The starting design is a 115-residue nanobody set against an ACT domain-containing protein from Actinomycetes, with all three of its CDR loops touching the target. Everything said here about structures and binding comes from computation, not from measurement.

Target sequence: RASQGEFGPDAVNVQAGGVVAEDVRPLLPLAEKLGRAFTAVAGGVAASVTVEVRGEIVSHEVSVLKLAATKGLFSSVVEEQVTYVNAPHLAAERGVEVTLAALAETADQPTLVTVRGALPDGRTVSVSGTVTQSGARDVLKLTEVDGFDVEIGAEGILLFLRYADRPGVVGTVGTLLGESGINIAAMQVARREAGGETLMTLTVDQALGADLLTSAAESIGATAASAADLRDE

Starting nanobody: QVQLQESGGGLVQPGGSLRLSCAASGSINSGDILGWYRQPPGKQREWVATISSGISFGYADSVKGRFAISRDNAKNTVYLQMNDLKPEDTAVYYCNAALGGRESWGQGTQVTVSS

A model of the two together, with the target as the first chain:
């Protein structure tokens, strides 16, 4: 594919990091989406971010995944198109340090990518994901958001709602979104412990306006709310 | 360079309300993390609330349900609506704008809740 078209769309990504190993290539869109999700959950651009890559994949050169994640960190928050070429410049201009950590061990996944950082208010934010196979296709999944275990496709528009665990919350959000014509394609509720802090993650078919997201958050007394656009370009 | 200026502080009775404003000189970017912090008498400055992009927000436990942060991008302004004020909310309130590793702080506005 790359050899015949000199450099096809995927080969363009190698300009900053050299030739990308075939086994690493499916992780590029994952790392980029994790960057986008990180900035959404964080609510802005953090000063320091670590891109952690875990598993046997680190026997290959994986530094391009730092570049892909950096592109994702800025994609939703700047006016210009973010590319592999300008992403390091955007980070430098804003005093953002992005570090790569490559580790051989992994828990339950063949490969795990985590984007982790600290916010000015002292919170730590993390998002993690992996690539799995479904038939002939690579499937990108989120596996962790802010310490909550999740299992949801890294696709579409994701809403993240943080709230106190109690009955009726799913119904309230579902009714509000349905009355506004918003279809929910997937949903997961994750909690740290019964009766405690809970994360609702929703995949929706269309972008929400800021007013609707705010209304949904208010209707359930959410302590944090955000949206990430993880659609393919 | 963004300069921040707070206003809206004052003396209020317990149970009362105030609305703080923070005006920015220059544009507030969508990637900015905007926040309110406060410094109570004799204590260290502490986080109160954060907002960015207009759809992500968070609050310190001590103010949840009583305070609401918002922003008006057209006016380059961030607000803190403070309801059901308590004596422990007495502090100098500071506005902060952070873009990655670059921060700006306002001069602060005094809020005093006195019975």
């Amino acid at each position: 594919r790359a050899s015949q078209g000199e450099f096809g769309p995927d080969a363009v990504n190698v300009q900053a990091g050299g030739v990308v190993a075939e086994d690493v290539r499916p992780l590029l869109p994952l790392a980029e989406k994790l960057g986008r999700a990180f900035t959404a959950v964080a609510g802005g651009v953090a000063a320091s971010v670590t891109v952690e890559v875990r598993g046997e994949i680190v026997s290959h050169e994986v530094s391009v995944l730092k570049l892909a994640a950096t592109k994702g960190l800025f994609s939703s928050v700047v006016e210009e198109q973010v590319t592999y070429v300008n992403a390091p410049h955007l980070a430098a201009e804003r005093g953002v340090e992005v570090t790569l950590a490559a580790l051989a061990e992994t828990a339950d996944q063949p490969t795990l990518v985590t984007v982790r950082g600290a916010l000015p208010d002292g919170r730590t934010v993390s998002v993690s994901g992996t690539v799995t196979q479904s038939g002939a296709r690579d499937v990108l999944k989120l596996t962790e958001v802010d310490g909550f275990d999740v299992e949801i496709g890294a696709e579409g528009i994701l809403l993240f709602l943080r709230y106190a665990d109690r009955p009726g919350v799913v119904g309230t959000v579902g009714t509000l979104l349905g009355e506004s014509g918003i279809n929910i394609a997937a949903m997961q509720v994750a909690r740290r412990e019964a009766g405690g802090e809970t994360l609702m993650t929703l995949t929706v078919d269309q972008a929400l306006g800021a007013d609707l997201l705010t209304s949904a958050a208010e209707s359930i007394g959410a302590t944090a709310a955000s949206a990430a656009d993880l659609r393919d370009e | 360079q963004v300069q921040l200026q707070e206003s809206g502080g004052g003396l209020v009775q317990p149970g009362g309300s105030l609305r703080l404003s923070c005006a920015a000189s220059g544009s507030i970017n969508s990637g900015d993390i905007l926040g309110w912090y406060r410094q109570p008498p004799g204590k260290q400055r502490e986080w109160v609330a954060t907002i960015s992009s207009g759809i992500s927000f968070g609050y310190a436990d001590s103010v949840k349900g009583r305070f609401a942060i918002s922003r008006d991008n057209a006016k380059n302004t961030v607000y803190l609506q403070m309801n059901d004020l308590k004596p422990e909310d007495t502090a100098v309130y500071y506005c902060n704008a952070a873009l990655g590793g670059r921060e700006s702080w306002g001069q602060g506005t005094q809020v005093t809740v006195s019975s």

Residues are numbered sequentially along each chain, without an antibody scheme. The binder's Gly31 in CDR1 and Gly100 in CDR3 both form backbone hydrogen bonds with Val45, in a target loop. CDR3 continues to the end of a target helix at Glu93 and Arg94. In CDR2, Ile55 and Phe57 cover an alanine-rich patch where another target helix meets a strand, while framework residue Trp47 rests against the target's Asp121. Each variant is made from, and compared with, the best design so far, called the parent.

The first variant, Ile55→Phe in CDR2, leaves predicted binding essentially unchanged. Isoleucine touches the target's Ala210, Leu213 and Ala227, and phenylalanine keeps only the two helix residues, Ala210 and Leu213. The patch seems to accept a larger hydrophobic group, but in this pose the ring finds no new partner. The starting design remains the parent.

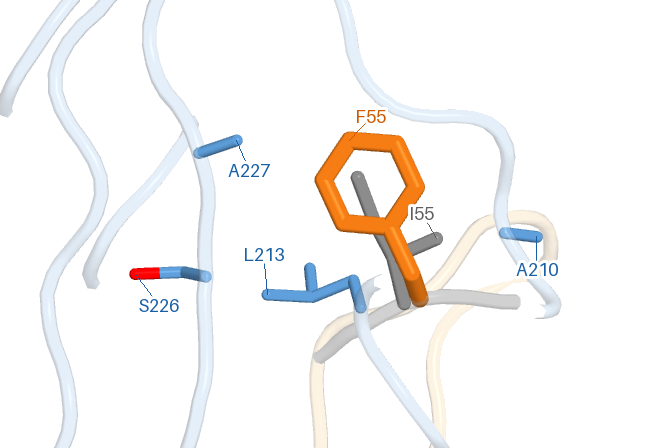
Ile55→Phe, with the old side chain in gray, the new one in orange, and target residues Ala210, Leu213, Ser226 and Ala227 in blue. The close-ups each come from a single predicted structure, whose polar contacts are dashed; a bond that most other predictions lack is treated as absent in the text.

With Gly100→Lys in CDR3, predicted affinity is far lower. The glycine bonds to the backbone of the target's Val45, whereas the lysine variant cannot be placed reliably on the target. Two backbones must approach closely to make such a bond, and there is probably no room for a long side chain. Gly100 stays.

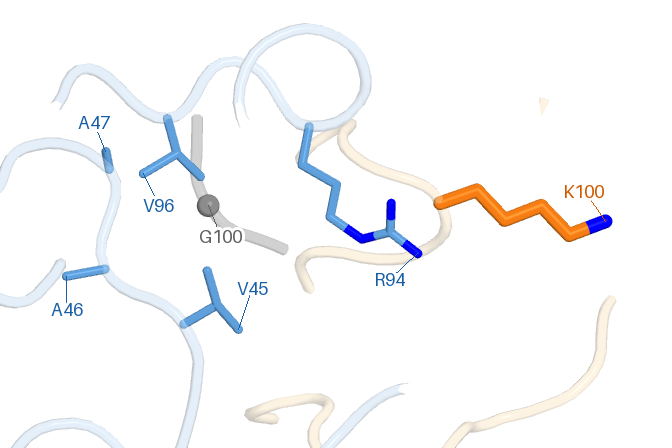
Gly100→Lys laid onto the parent's pose, near target residues Val45, Ala46, Ala47, Arg94 and Val96.

Glu103→Asn, further along CDR3, is expected to bind about as well as the parent. Glutamate only grazes the target's Pro120, and asparagine makes no lasting contact. Elsewhere, the binder's Ser30 and Ser56 lose their hydrogen bonds to the target backbone at Val77 and Ala40, respectively. Neither those bonds nor the negative charge appears to matter much, and the replacement is not kept.

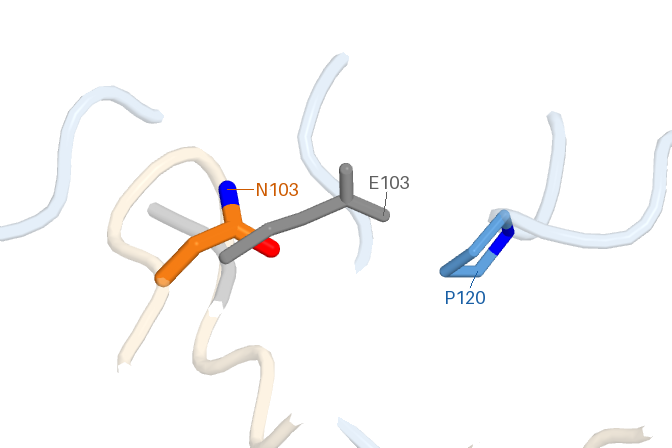
Glu103→Asn shown with the target's Pro120.

The CDR3 pair Gly101→Leu/Arg102→Leu sharply reduces predicted binding. In the parent, Gly101 bonds to the backbone of the target's Arg94, while Arg102 lies against that residue and donates a hydrogen bond to the backbone of Glu93. The variant has no dependable binding geometry. Leucine cannot supply arginine's side-chain bond and may restrict a loop that glycine leaves flexible, but this variant cannot separate the two effects. Both replacements are dropped.

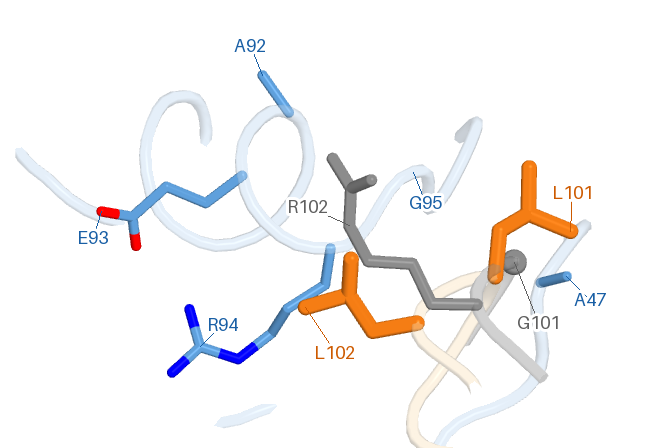
Gly101→Leu/Arg102→Leu beside target residues Ala47, Ala92, Glu93, Arg94 and Gly95.

Gly100→Ile is expected to give a much weaker binder. No convincing complex emerges to replace the parent's, with its backbone bond to the target's Val45. A branched hydrophobic residue now fares as poorly as a flexible charged one, which suggests that this position needs glycine's small size or its unusual backbone freedom. The parent is retained.

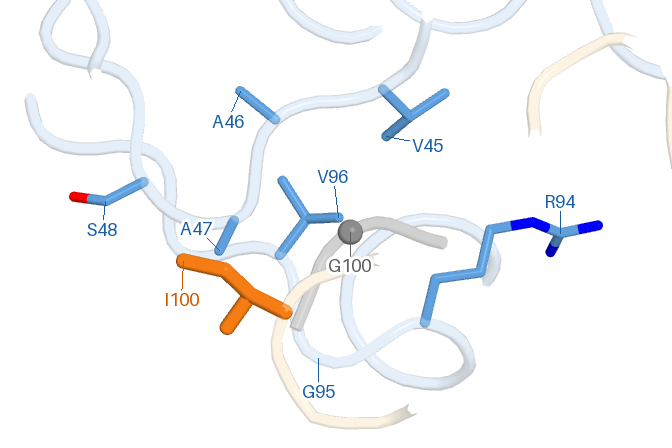
Gly100→Ile laid onto the parent's pose, with the target stretches Val45 to Ser48 and Arg94 to Val96.

Back in CDR2, Ile55→Pro/Phe57→Leu has far lower predicted affinity. The original pair covers the helix and strand patch, with Phe57 against the target's Ala217, Ala224 and Ala225. After the replacements, the nanobody's placement is uncertain. Proline constrains the backbone and leucine offers less surface than a ring, so either could be responsible, and neither is carried forward.

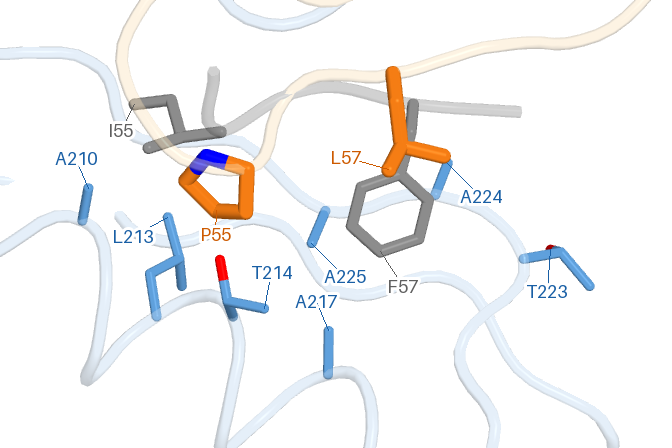
Ile55→Pro/Phe57→Leu with target residues including Ala210, Leu213, Ala217, Ala224 and Ala225.

Phe57→Leu on its own also greatly reduces predicted binding. The ring's fit over the three target alanines gives way to a complex that cannot be modelled with confidence. Hydrophobicity alone is apparently insufficient in this pose, perhaps because a flat ring covers such short side chains better than a branched group does. This replacement could explain the previous result without any contribution from proline. Phe57 stays.

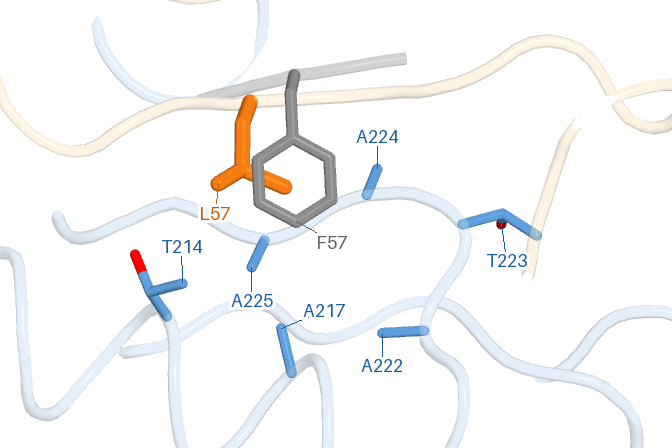
Phe57→Leu near target residues Thr214, Ala217 and Ala222 to Ala225.

Next door in CDR2, Gly58→Asn improves predicted binding. Glycine lightly brushes the target's Thr223, and asparagine sits just within reach of Asp121 and Arg123, but the larger change is that the nanobody shifts. Its Ile33 gains contact with the target's Pro120, Thr50 with Asp121, and Ile55 with Thr214 in place of Ala210. Ser30 and Ser56 lose their bonds to the target backbone, and Phe57 is left at the fringe of the interface. Since the asparagine touches so little, the benefit probably comes from this reseating. The variant becomes the parent.

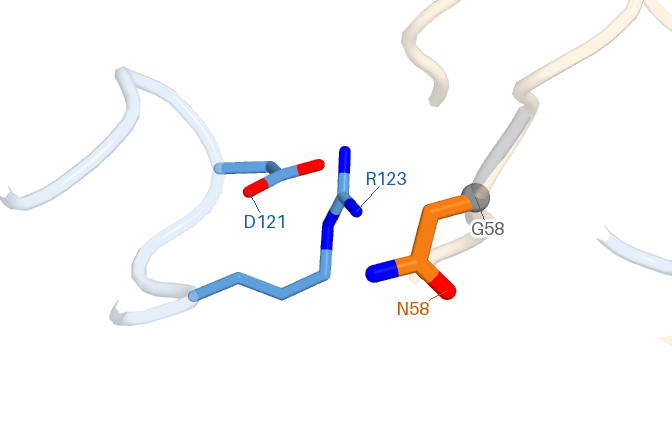
Gly58→Asn with the target's Asp121 and Arg123, the old binder laid onto the new pose.

Predicted affinity is far lower for Ile33→Thr in CDR1. Isoleucine spans two target loops, touching Gly44 and Pro120, while threonine only skims Gly43 and Gly44. The pose shifts, and the binder loses the Gly31 backbone bond to Val45, along with the contacts of Thr50 with Asp121 and Ile55 with Ala225. New contacts from its Tyr37, Trp47 and Phe57 do not compensate. A smaller, more polar side chain seems unable to bridge the loops, so Ile33 is retained.

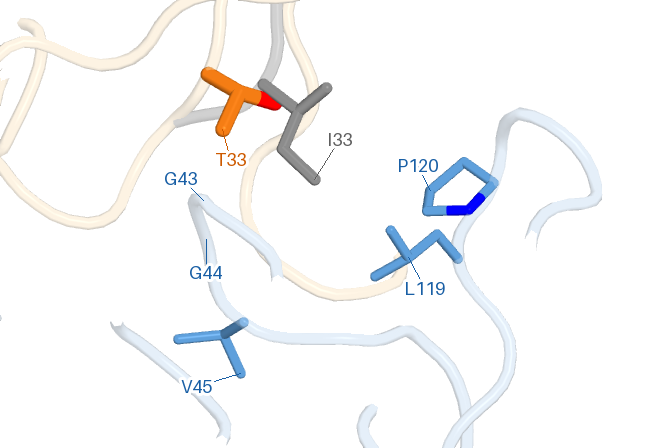
Ile33→Thr among target residues Gly43, Gly44, Val45, Leu119 and Pro120.

The variant with Ala98→Leu in CDR3 is expected to be a much weaker binder. Alanine makes only glancing contact with the target's Pro120, and with leucine no reliable arrangement is found. A light contact need not mean spare room: the extra bulk may crowd the interface or disturb CDR3 itself. The alanine stays.

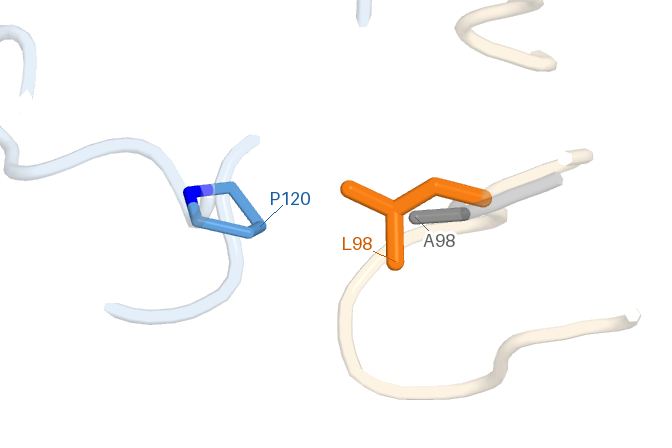
Ala98→Leu next to the target's Pro120.

Leu99→Pro, one residue along, causes a large drop in predicted affinity. Leucine lies against both Val45 and Arg94, the target residues to which the neighboring glycines bond. The proline variant has no well-defined position on the target. Proline shortens the hydrophobic reach and restricts the backbone, and either change could upset those bonds. The replacement is discarded.

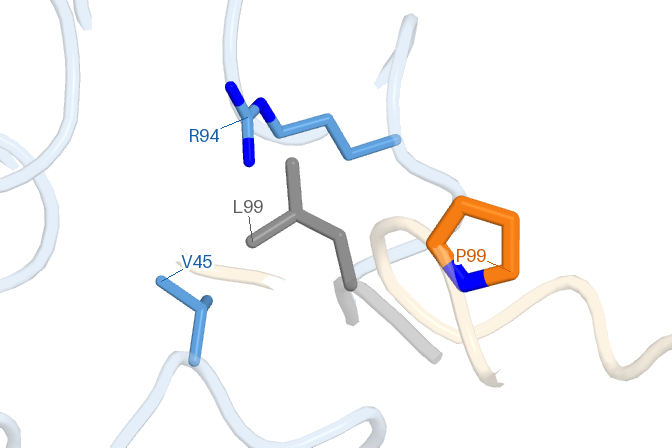
Leu99→Pro with target residues Val45 and Arg94.

With Ser52→Tyr in CDR2, predicted binding is about the same. Serine touches only the target's Gly43, while tyrosine also reaches Leu119 and Asp121 and hydrogen bonds to the latter. The binder's Ser53 gains contact with Gly43 and its Asn58 bonds to Asp121, although Thr50 loses touch with that aspartate. The contacts do not explain why this fuller interface brings no gain. The parent keeps its serine.

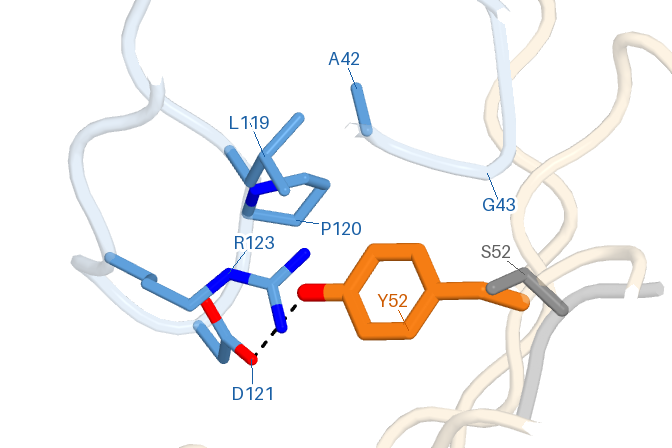
Ser52→Tyr beside target residues Ala42, Gly43, Leu119, Pro120, Asp121 and Arg123.

Asn29→Ser/Gly101→Leu, spanning CDR1 and CDR3, lowers predicted affinity. Position 29 goes from no stable contact to a faint one with the target's Val77. Leu101 preserves the backbone bond to the target's Arg94 and adds contacts with Ala47 and Gly95, and the binder's Ile33, Thr50 and Ala98 gain interactions around the target's Pro120. None of this accounts for the decline. Strain from replacing glycine is plausible, given that both variants containing Leu101 fare worse, but that replacement is never made alone. The pair is set aside.

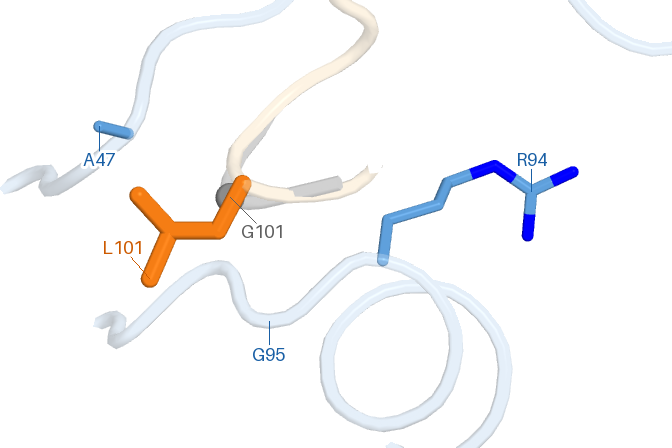
Gly101→Leu with target residues Ala47, Arg94 and Gly95.

For Thr50→Val/Phe57→His in CDR2, predicted binding is greatly reduced. In the parent, Thr50 rests against the target's Asp121 and Phe57 just brushes Thr223, while the variant cannot be positioned with any certainty. Valine removes a hydroxyl beside a charged group, and histidine makes the ring smaller and more polar. Either might be costly, and both original residues stay.

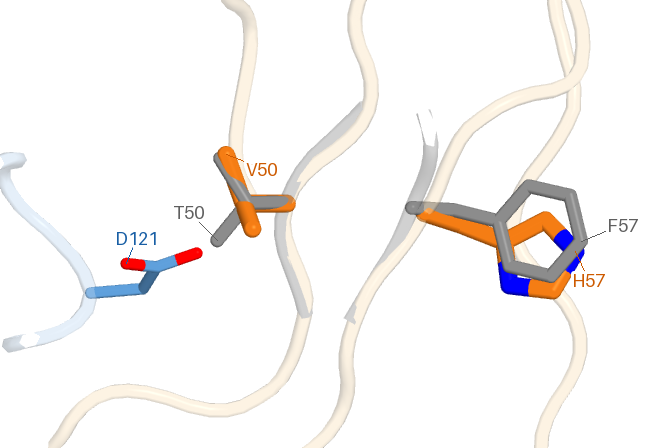
Thr50→Val/Phe57→His laid onto the parent's pose, with the target's Asp121.

Another CDR2 pair, Ile55→Phe/Ser56→Asn, has higher predicted affinity. Ile55 touches the target's Leu213, Thr214, Ala217 and Ala225. Phenylalanine gives up Leu213, adds Glu218 and Ala224, and forms a backbone hydrogen bond with Ala225. Where Ser56 only skims the target, Asn56 also bonds to the Ala225 backbone. Nearby, the binder's Ser52 gains a bond to the backbone of Ala42, Ser53 a contact with Gly43, and Asn58 a bond to Asp121.

CDR2 thus appears to fasten onto the target strand while the ring covers the adjoining helix. Phe55 alone makes no difference in the starting design, so the gain may come from Asn56, from the ring suiting the shifted pose, or from both. The pair joins Asn58 in the new parent.

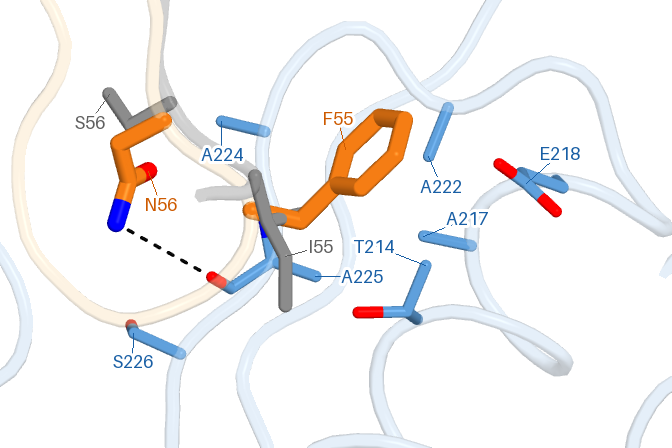
Ile55→Phe/Ser56→Asn with target residues including Thr214, Ala217, Glu218, Ala224 and Ala225.

Ile33→Phe in CDR1 is expected to make a stronger binder. The ring keeps isoleucine's contacts with the target's Gly44 and Pro120 and extends to Ala42, Gly43, Val45 and Leu119. In exchange, the binder's Thr50 loses contact with Asp121, and Ser53 loses a side-chain bond to the Gly43 backbone. Glycines leave the target's backbone exposed as a surface for a flat ring to lie on. Together with the threonine result, this suggests that position 33 rewards hydrophobic bulk between the two loops. The replacement is kept.

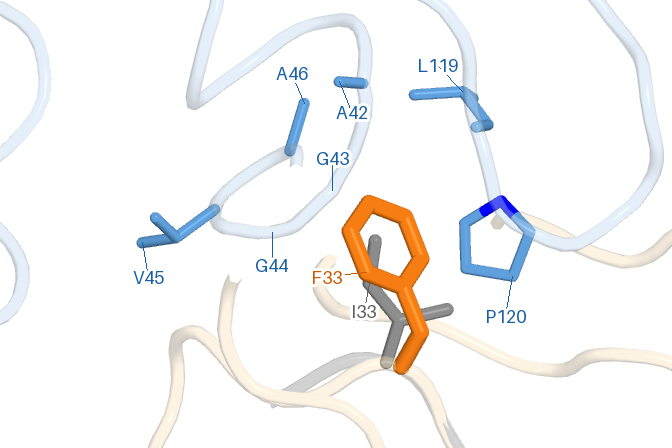
Ile33→Phe among target residues Ala42 to Ala46, Leu119 and Pro120.

The best design overall carries Ile33→Phe/Ile55→Phe/Ser56→Asn/Gly58→Asn. Its predicted affinity is far higher than that of the starting design, and its interface is modelled with confidence.

Final nanobody: QVQLQESGGGLVQPGGSLRLSCAASGSINSGDFLGWYRQPPGKQREWVATISSGFNFNYADSVKGRFAISRDNAKNTVYLQMNDLKPEDTAVYYCNAALGGRESWGQGTQVTVSS

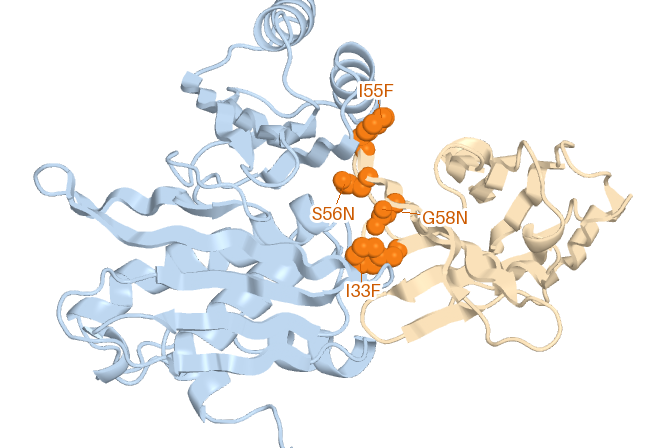
The whole final complex, with the target in pale blue, the binder in pale orange, and the side chains that differ from the start as orange spheres.

Against this target, the predictions favor a binder that hydrogen bonds to exposed backbone and lays aromatic rings over small residues. Phenylalanine at binder position 33 bridges the target loops around Gly44 and Pro120. Phenylalanine at 55, together with asparagine at 56, holds the helix and strand around Ala217 and Ala225. Asparagine at 58 supplies a polar partner for the target's Asp121, alongside the binder's Trp47.

They also favor preserving the hold on the target's Val45, Glu93 and Arg94, which comes from binder glycines at 31, 100 and 101, leucine at 99 and arginine at 102. The evidence is most direct for positions 99 and 100. The changes to avoid are added bulk at 98 or 100, proline at 99, a small polar residue at 33, loss of phenylalanine at 57 and, less certainly, leucine at 101. Extra contacts alone, as with tyrosine at 52, do not guarantee higher predicted affinity.